# Editing a helical minibinder against a Thermaerobacter TRASH domain

The target, a TRASH domain-containing protein from Thermaerobacter (possibly just one domain of it): MAVDPVCGMTIDESTAEEMGIETVQYRGTTYYFCCPYCRKQFEQDPERYIKQAPGTHHDAIHGDGPA

The starting binder, 88 residues long: GQQKEKGIIAIIKEAKQRLQEAIKEFKKDKSKENKRKIIEIIQELIEILKELVEEIKKHHHHNDDLEEMVINAIKMAEKIKDKIKKLD

Predicted complex (target, then binder):
């Protein structure tokens, strides 16, 4: 189970193919999106959406990963 | 205005969540009765989303992002519905 970081929708990975769930790998983490719009928003500013993760030790603090 | 826009986004999110649940239900029970029930649910969601597009065009004609969100949701729902109809 995953959560779209843009809209907060809970994504069941078992439905990903049917829903047309899109993914982006960012700094070694795979993010799931309910629609192309959310993926587009995330790609424009990934740091905006991942900084609200609980805890202070997340990969977003380190520099950019490969494109 | 902005209060209305926030409600529209919530409707889109709920519709997508219901689509996901419909797919899960179909995968658990592929009987003809459940298949028909699931298709009806998806069709209802499509109708709701189509009405939402019309509301956006009437009241939010400068909000291309919001309209795009709903149009993409409609396309996704129709694709899922057609996929399920072809699975016998």
């Amino acid at each position: 189970m995953a959560v779209d970081p843009v809209c907060g929708m809970t994504i069941d990975e078992s439905t990903a193919e049917e829903m047309g769930i899109e993914t982006v790998q960012y700094r070694g983490t795979t993010y799931y999106f309910c629609c192309p719009y959310c993926r587009k928003q995330f790609e424009q500013d990934p740091e905006r959406y991942i900084k609200q993760a609980p805890g202070t030790h997340h990969d977003a603090i380190h520099g950019d990963g490969p494109a | 205005g902005q209060q209305k826009e926030k409600g529209i986004i919530a409707i889109i999110k709920e519709a997508k969540q219901r689509l996901q649940e419909a797919i899960k239900e179909f995968k658990k029970d592929k009987s003809k009765e459940n298949k028909r029930k699931i298709i009806e649910i998806i069709q209802e969601l499509i109708e709701i989303l189509k009405e939402l597009v019309e509301e956006i065009k009437k009241h939010h004609h400068h909000n291309d992002d919001l309209e795009e969100m709903v149009i993409n949701a409609i396309k996704m729902a129709e694709k899922i519905k057609d996929k399920i109809k072809k699975l016998d």

The site on the target includes a strand from G8 to I11, a helical stretch with T15, E18 and M19, and another with P36, Y37, C38 and K40. Loops contribute C7, D12, C34 and C35. The binder meets this surface with its first and third helices.

None of these binders has been made or tested: the structures and binding effects are all predictions. Each candidate is built on the incumbent, the best design so far, and compared with it.

## 1. Q20R, I80P and K83P

In helix 1, the binder's Q20 packs against target M9, I11, D12, T15 and M19, and hydrogen-bonds to T15 and the backbone of T10 and D12. In helix 3, I80 rests on target E18 and M19, while K83 grazes E17 and E18.

The candidate comes out behind in the prediction, with no reliable placement on the target. The prolines may disrupt helix 3, and arginine may be unable to reproduce glutamine's hydrogen bonds.

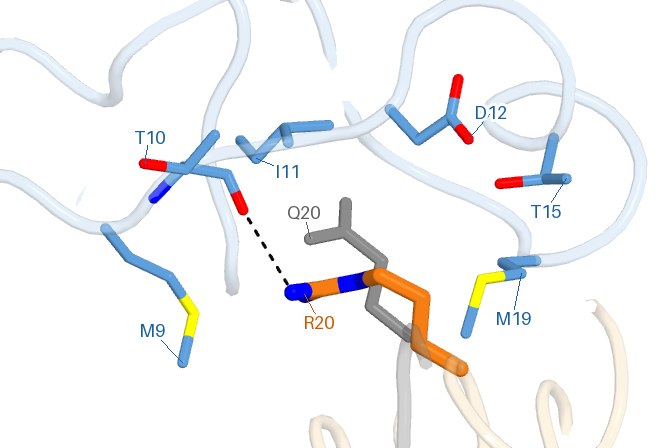
Q20R, with the old side chain in gray, the new one in orange, and target M9, T10, I11, D12, T15 and M19 in blue. Throughout, dashed lines are the polar contacts of just the one model drawn; the discussion ignores those that don't recur across predictions.

## 2. K16Y

The binder's K16, in helix 1, lies against target M9, C34 and C35.

Tyrosine is predicted to be tolerated, with no clear gain. It keeps those partners and adds target M19, while the binder's Q20 stops packing on D12. There seems to be room for a ring here, but the starting design stays.

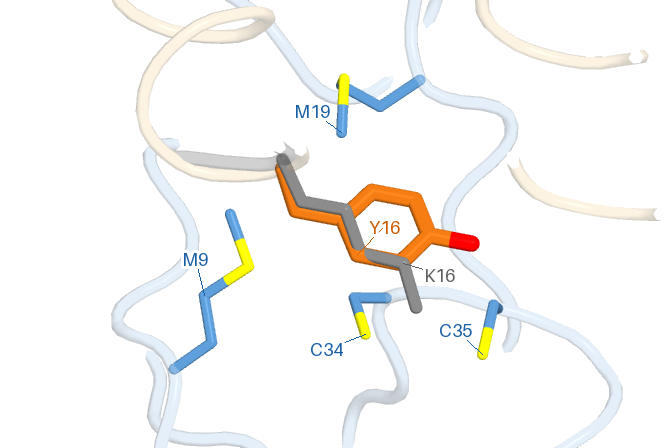
K16Y among target M9, M19, C34 and C35.

## 3. M69N

From helix 3, the binder's M69 leans on target Y37.

This candidate scores about level with the incumbent and is not kept. Asparagine touches target C35 instead, and the binder's D65 also leaves Y37, suggesting that neither original contact contributes much.

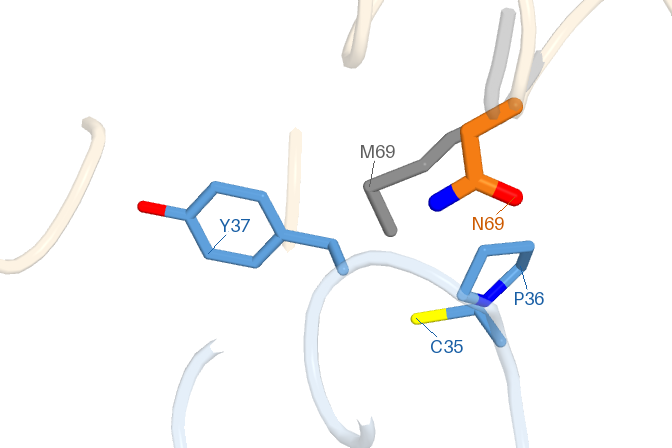
M69N near target C35, P36 and Y37, with the old binder laid onto the new pose.

## 4. K16M and K83R

Both edits replace binder lysines: K16 on target M9, C34 and C35, and K83 at the fringe of E17 and E18.

Together they are expected to enhance affinity, and both are carried forward. M16 packs on target M9, M19 and C34, and R83 reaches E18. Elsewhere, the binder's I9 meets target Y37, and M76 moves from M19 to C35. Methionine plausibly suits the sulfur-rich patch and arginine the acidic edge, though their contributions cannot be separated.

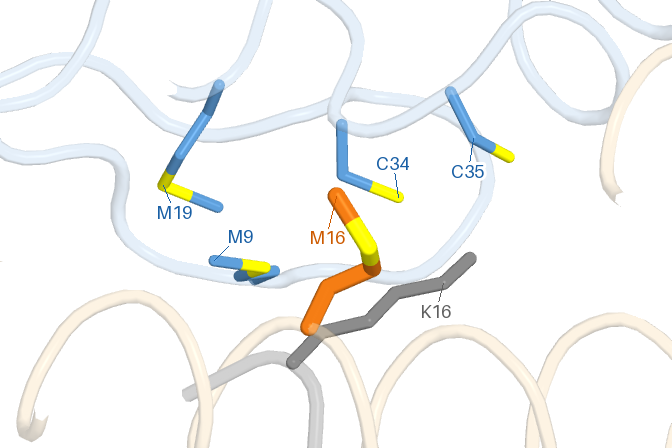
K16M beside target M9, M19, C34 and C35.

## 5. L19I, E25N and N72D

The binder's L19 touches target M19, E25 has no lasting contact, and N72, in helix 3, only brushes target P36.

The trio comes out ahead in the prediction and becomes the incumbent. I19 still touches target M19, and N25 stays uninvolved. D72 packs on P36 and forms a salt bridge with target K40, as the binder's E68 now does too. This charge pairing is the likeliest explanation, although no edit is tried alone.

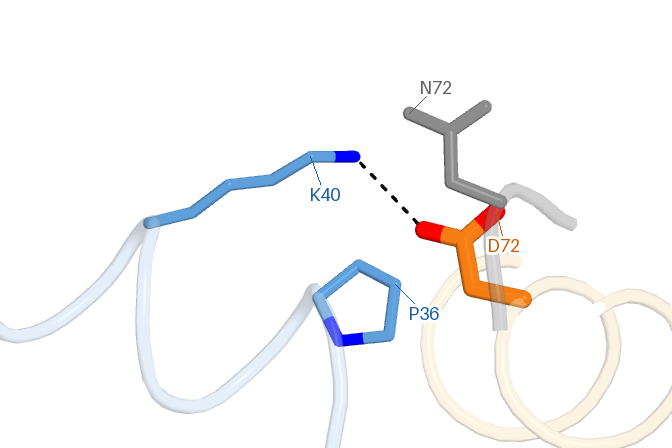
N72D with target P36 and K40.

## 6. M69F and I80V

In helix 3, the binder's M69 rests on target Y37 and I80 on target M19.

The pair scores below the incumbent. F69 spreads across target C7, C34, C35, Y37 and C38, and V80 keeps M19. However, the binder's M16 and I19 both lose target M19, and E5 loses a hydrogen bond to Y37. The ring may win its contacts by displacing helix 1, though the shorter valine could also matter.

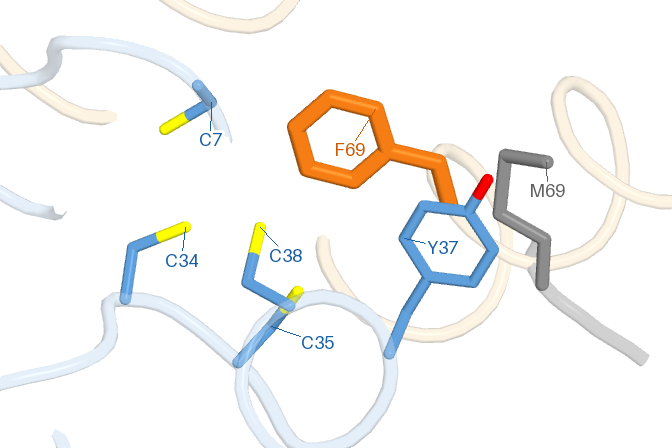
M69F against target C7, C34, C35, Y37 and C38.

## 7. I19V, Q20Y and I80S

The binder's I19 and I80 both touch target M19, and Q20 holds its hydrogen bonds to T10, D12 and T15.

These edits are predicted to be severely damaging, leaving no dependable bound structure. Tyrosine lacks glutamine's amide, while valine and serine offer less nonpolar surface to target M19. Any of these losses could contribute.

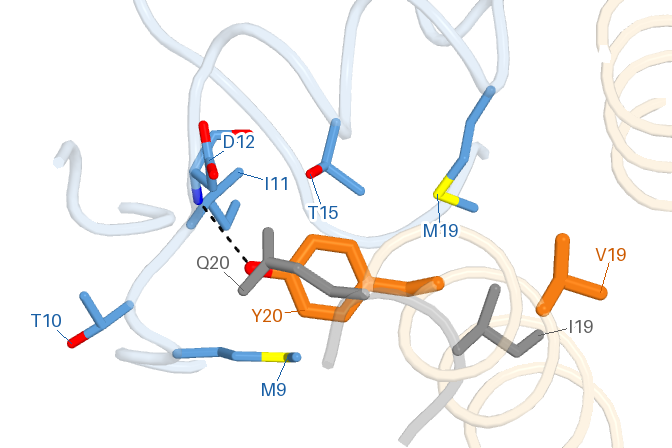
Q20Y and I19V near target M9, T10, I11, D12, T15 and M19.

## 8. K13F and Q17W

In helix 1, K13 hydrogen-bonds to the backbone of target C7 and packs on C7 and M9. The binder's Q17 also lies on M9.

The aromatic pair is expected to reduce affinity. F13 touches target C7 and C38 but cannot supply the hydrogen bond, and W17 hardly reaches M9. The binder's Q20 also loses its bond to T15. The rings seem to give up specific interactions for little in return.

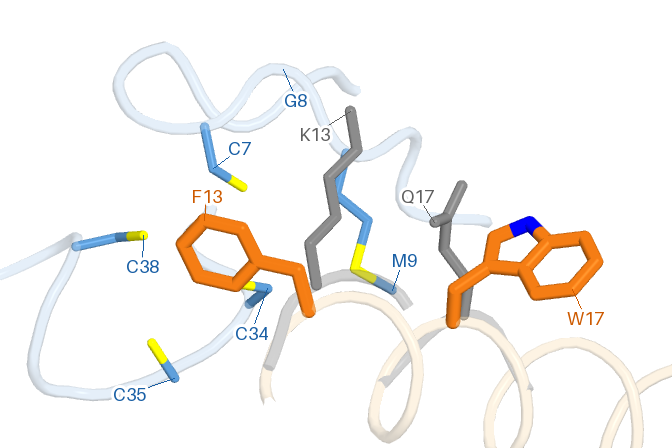
K13F and Q17W around target C7, M9 and C38.

## 9. I9L

The binder's I9, early in helix 1, packs against target Y37.

Leucine is predicted to be advantageous and joins the incumbent. It keeps Y37 and adds target C7 and C38. The two side chains are the same size, so shape is probably responsible: leucine branches farther from the backbone, putting its bulk nearer the cysteines.

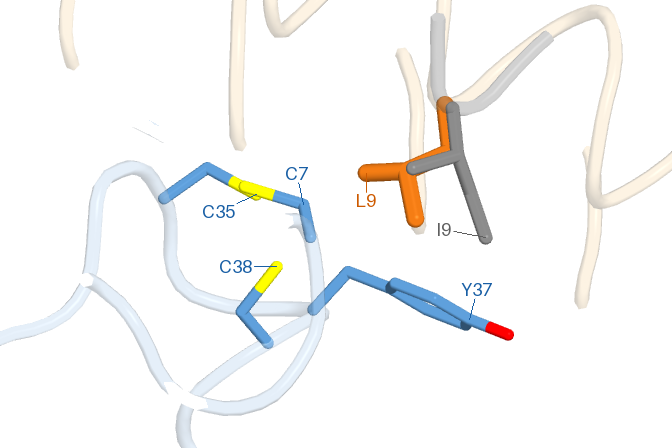
I9L beside target C7, C35, Y37 and C38.

## 10. M16I and E68V

The binder's M16 now lies on target M9 and M19, while E68, in helix 3, pairs with target K40.

The candidate falls far behind in the prediction. I16 trades target M19 for C34, and V68 makes no lasting contact. The binder's L9 also slips off C7 and C38, and I12 off C35. Both the missing salt bridge and a stiffer, branched residue at 16 are plausible causes.

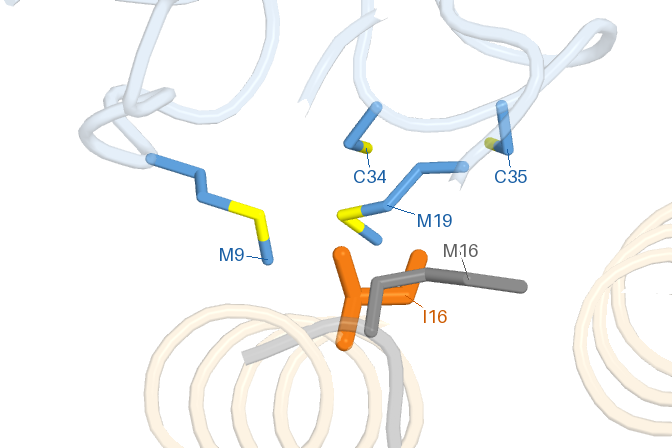
M16I among target M9, M19, C34 and C35.

## 11. L9Y and K24E

The binder's L9 nestles against target C7, Y37 and C38. Farther along helix 1, K24 packs on target D12 and T15 and forms a salt bridge with D12.

This pair scores far below the incumbent, and no convincing pose emerges. Glutamate would face a like charge at target D12, and tyrosine may be too large for leucine's niche.

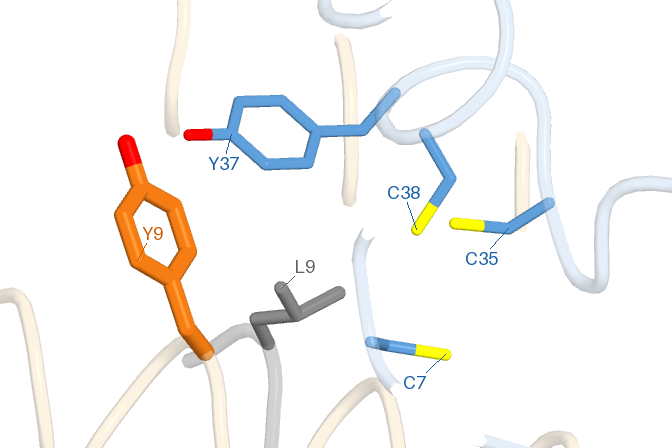
L9Y near target C7, C35, Y37 and C38, with the variant laid onto the earlier design's pose.

## 12. M16I, Q20Y and M76W

The binder's M16 contacts target M9 and M19, Q20 bonds to T10, D12 and T15, and M76, in helix 3, covers C34 and C35.

The combination is expected to reduce affinity sharply. I16 touches only target C35, Y20 packs on I11, T15 and M19 without hydrogen bonds, and W76 shifts to M19, I21 and P36. The binder's L9 loses C7 and C38. The new packing apparently cannot replace the polar network and the original fit.

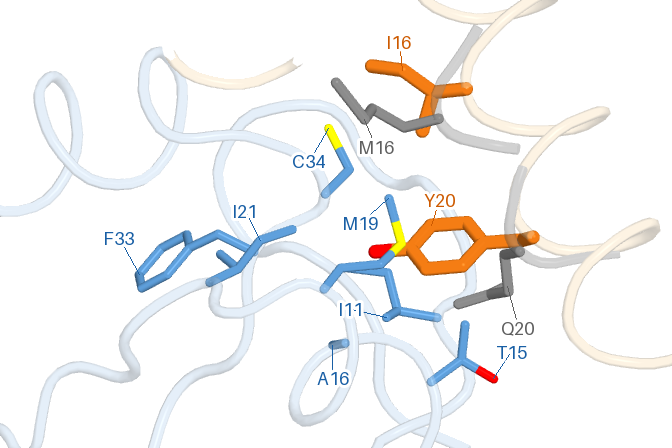
Q20Y and M16I near target I11, T15, M19 and C34.

## 13. E5I

Near the start of helix 1, the binder's E5 only skims target Y37.

The prediction is essentially unchanged, so the incumbent stays. Isoleucine does pack on Y37, but nonpolar contact at this edge of the interface seems to be worth little.

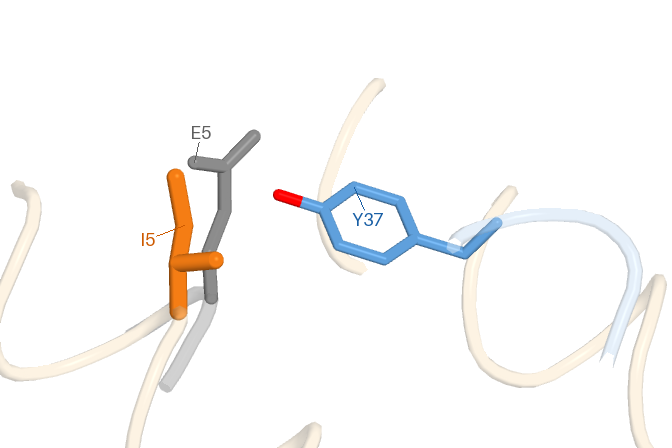
E5I next to target Y37.

## 14. L9V

This edit shortens the binder's L9, which touches target C7, Y37 and C38.

Valine comes out behind in the prediction. It keeps only Y37, much as isoleucine did, supporting the idea that leucine's advantage lies in reaching the cysteines.

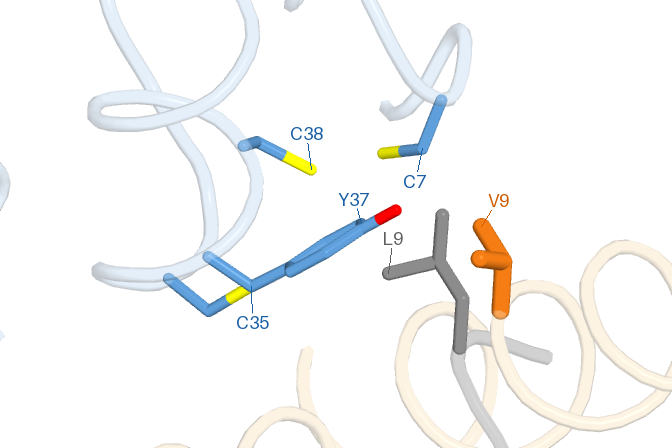
L9V with target C7, C35, Y37 and C38.

## 15. I23A, I80L and R83Y

In helix 1, I23 packs on target T15, E18 and M19. The binder's I80 also touches M19, and R83 lies on E18 and hydrogen-bonds to its backbone.

The set is predicted to be highly damaging, and the binder finds no trustworthy position. Alanine removes most of a well-packed side chain and tyrosine removes a positive charge beside target E18, but the blame cannot be apportioned.

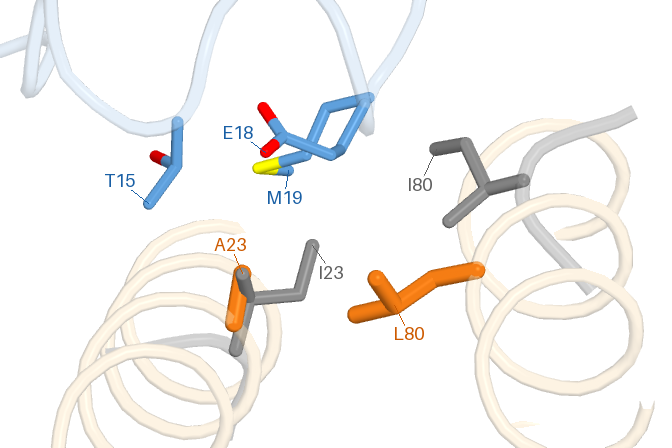
I23A and I80L around target T15, E18 and M19.

## 16. E5Q and R83M

The binder's E5 grazes target Y37, while R83 packs on target E18 and bonds to its backbone.

The candidate scores below the incumbent. Q5 packs on Y37 and hydrogen-bonds to it, whereas M83 keeps the E18 packing without the hydrogen bond. Since position 5 already tolerates isoleucine, losing arginine is the likelier cause.

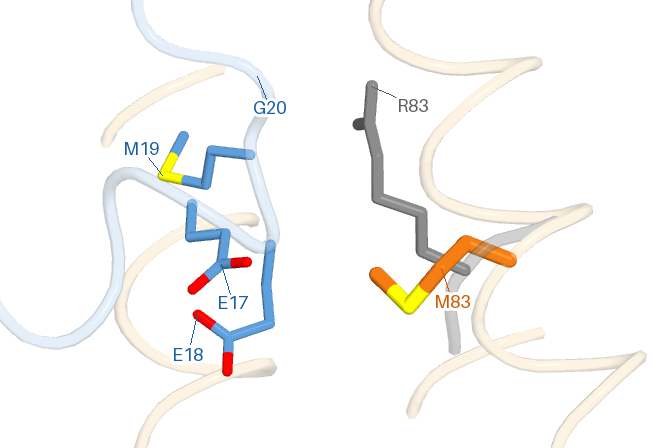
R83M beside target E17, E18, M19 and G20.

## 17. D72Y and M76A

The binder's D72 touches target P36 and pairs with K40, and M76 lies over C34 and C35.

A large drop in affinity is expected. Y72 packs on target C35 and P36 with no salt bridge, and A76 scarcely touches M19. In helix 1, L9 loses target Y37 and C38, and I12 loses C35. Changing these helix 3 anchors seems to loosen the neighboring helix too.

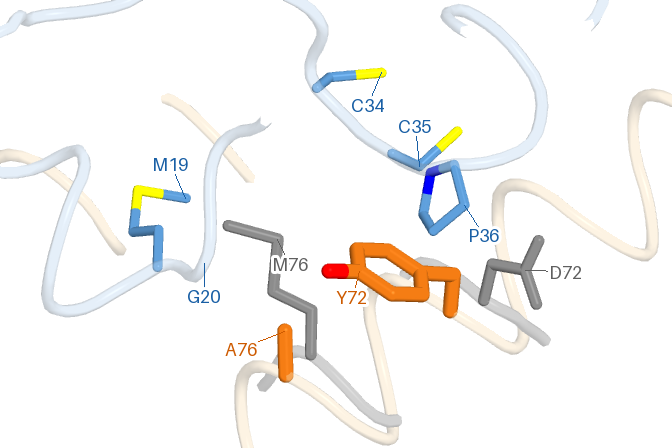
D72Y and M76A near target M19, C34, C35 and P36, with the old binder laid onto the new pose.

## 18. I80F

The binder's I80 sits against target M19.

Phenylalanine is predicted to be tolerated but earns no place in the incumbent. It adds target I21, and the binder's R83 gains a hydrogen bond to the E17 backbone. Meanwhile, Q20 loses its bond to T15 and its packing on D12 and M19, so gains and losses may cancel.

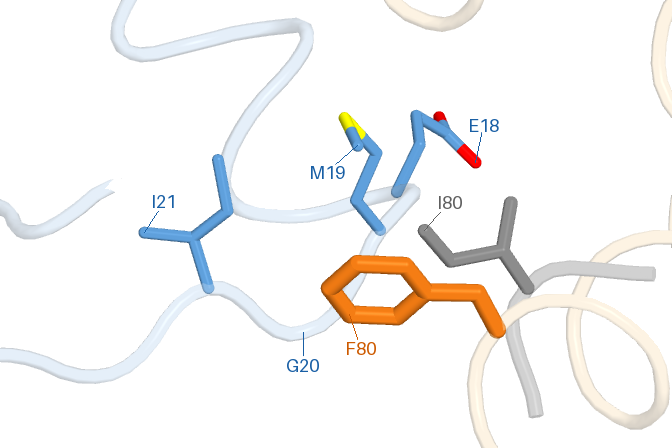
I80F with target E18, M19, G20 and I21.

## 19. I80M

Here methionine replaces the binder's I80, which rests on target M19.

The edit comes out ahead in the prediction and is kept. M80 still packs on target M19, while the binder's R83 bonds to the E17 backbone and L87 reaches E18, although M76 leaves C34. The unchanged partner at 80 does not explain the gain. Perhaps a flexible chain lets the end of helix 3 settle without disturbing Q20.

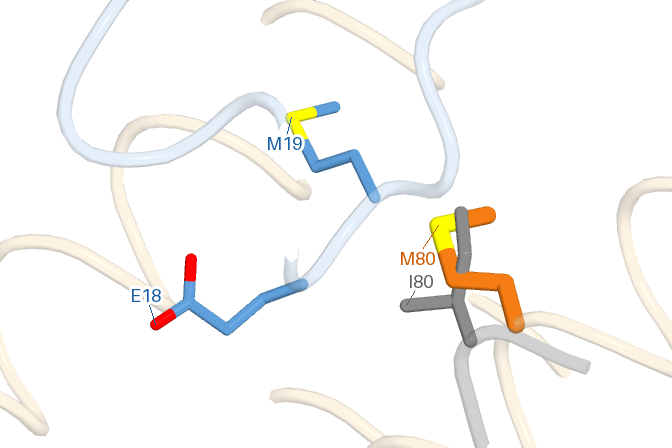
I80M beside target E18 and M19.

## The final design

The best design overall is candidate 19: GQQKEKGILAIIKEAMQRIQEAIKNFKKDKSKENKRKIIEIIQELIEILKELVEEIKKHHHHNDDLEEMVIDAIKMAEKMKDRIKKLD

It carries I9L, K16M, L19I, E25N, N72D, I80M and K83R, and scores far above the starting binder, with a confidently predicted interface.

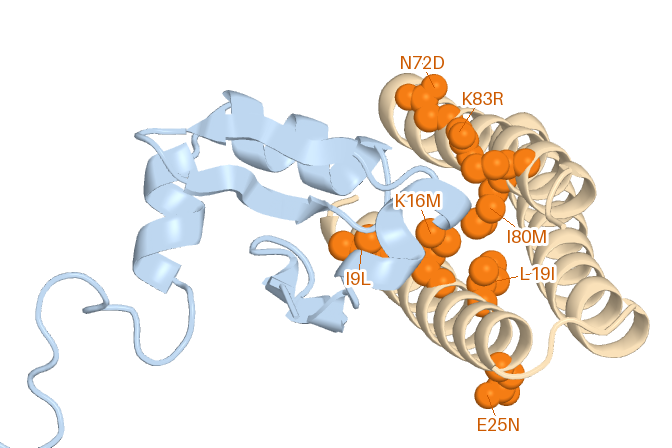
The final complex, with the target in pale blue, the binder in pale orange and side chains that differ from the start as orange spheres.

## What this target wants

The predictions favor a nonpolar center bordered by specific polar contacts. On the binder, leucine at 9 reaches target C7, Y37 and C38, and methionine at 80 suits target M19. These are the improvements shown by single edits. M16, I19, I23 and M76 fill out the center, though their support comes from combined edits.

The favored designs also keep the binder's Q20 bonded to target T10, D12 and T15, and K13 to the C7 backbone. Charges are complementary: the binder's K24 faces target D12, K27 and R83 face E18, and E68 and D72 face K40.

The predictions discourage shortening the binder's L9 and disfavor combinations that replace Q20, remove salt bridges, cut packed residues down to alanine or put prolines in a helix. Binder positions 5 and 69 allow some variation. Added aromatic rings are at best neutral here, even when they touch more of the target.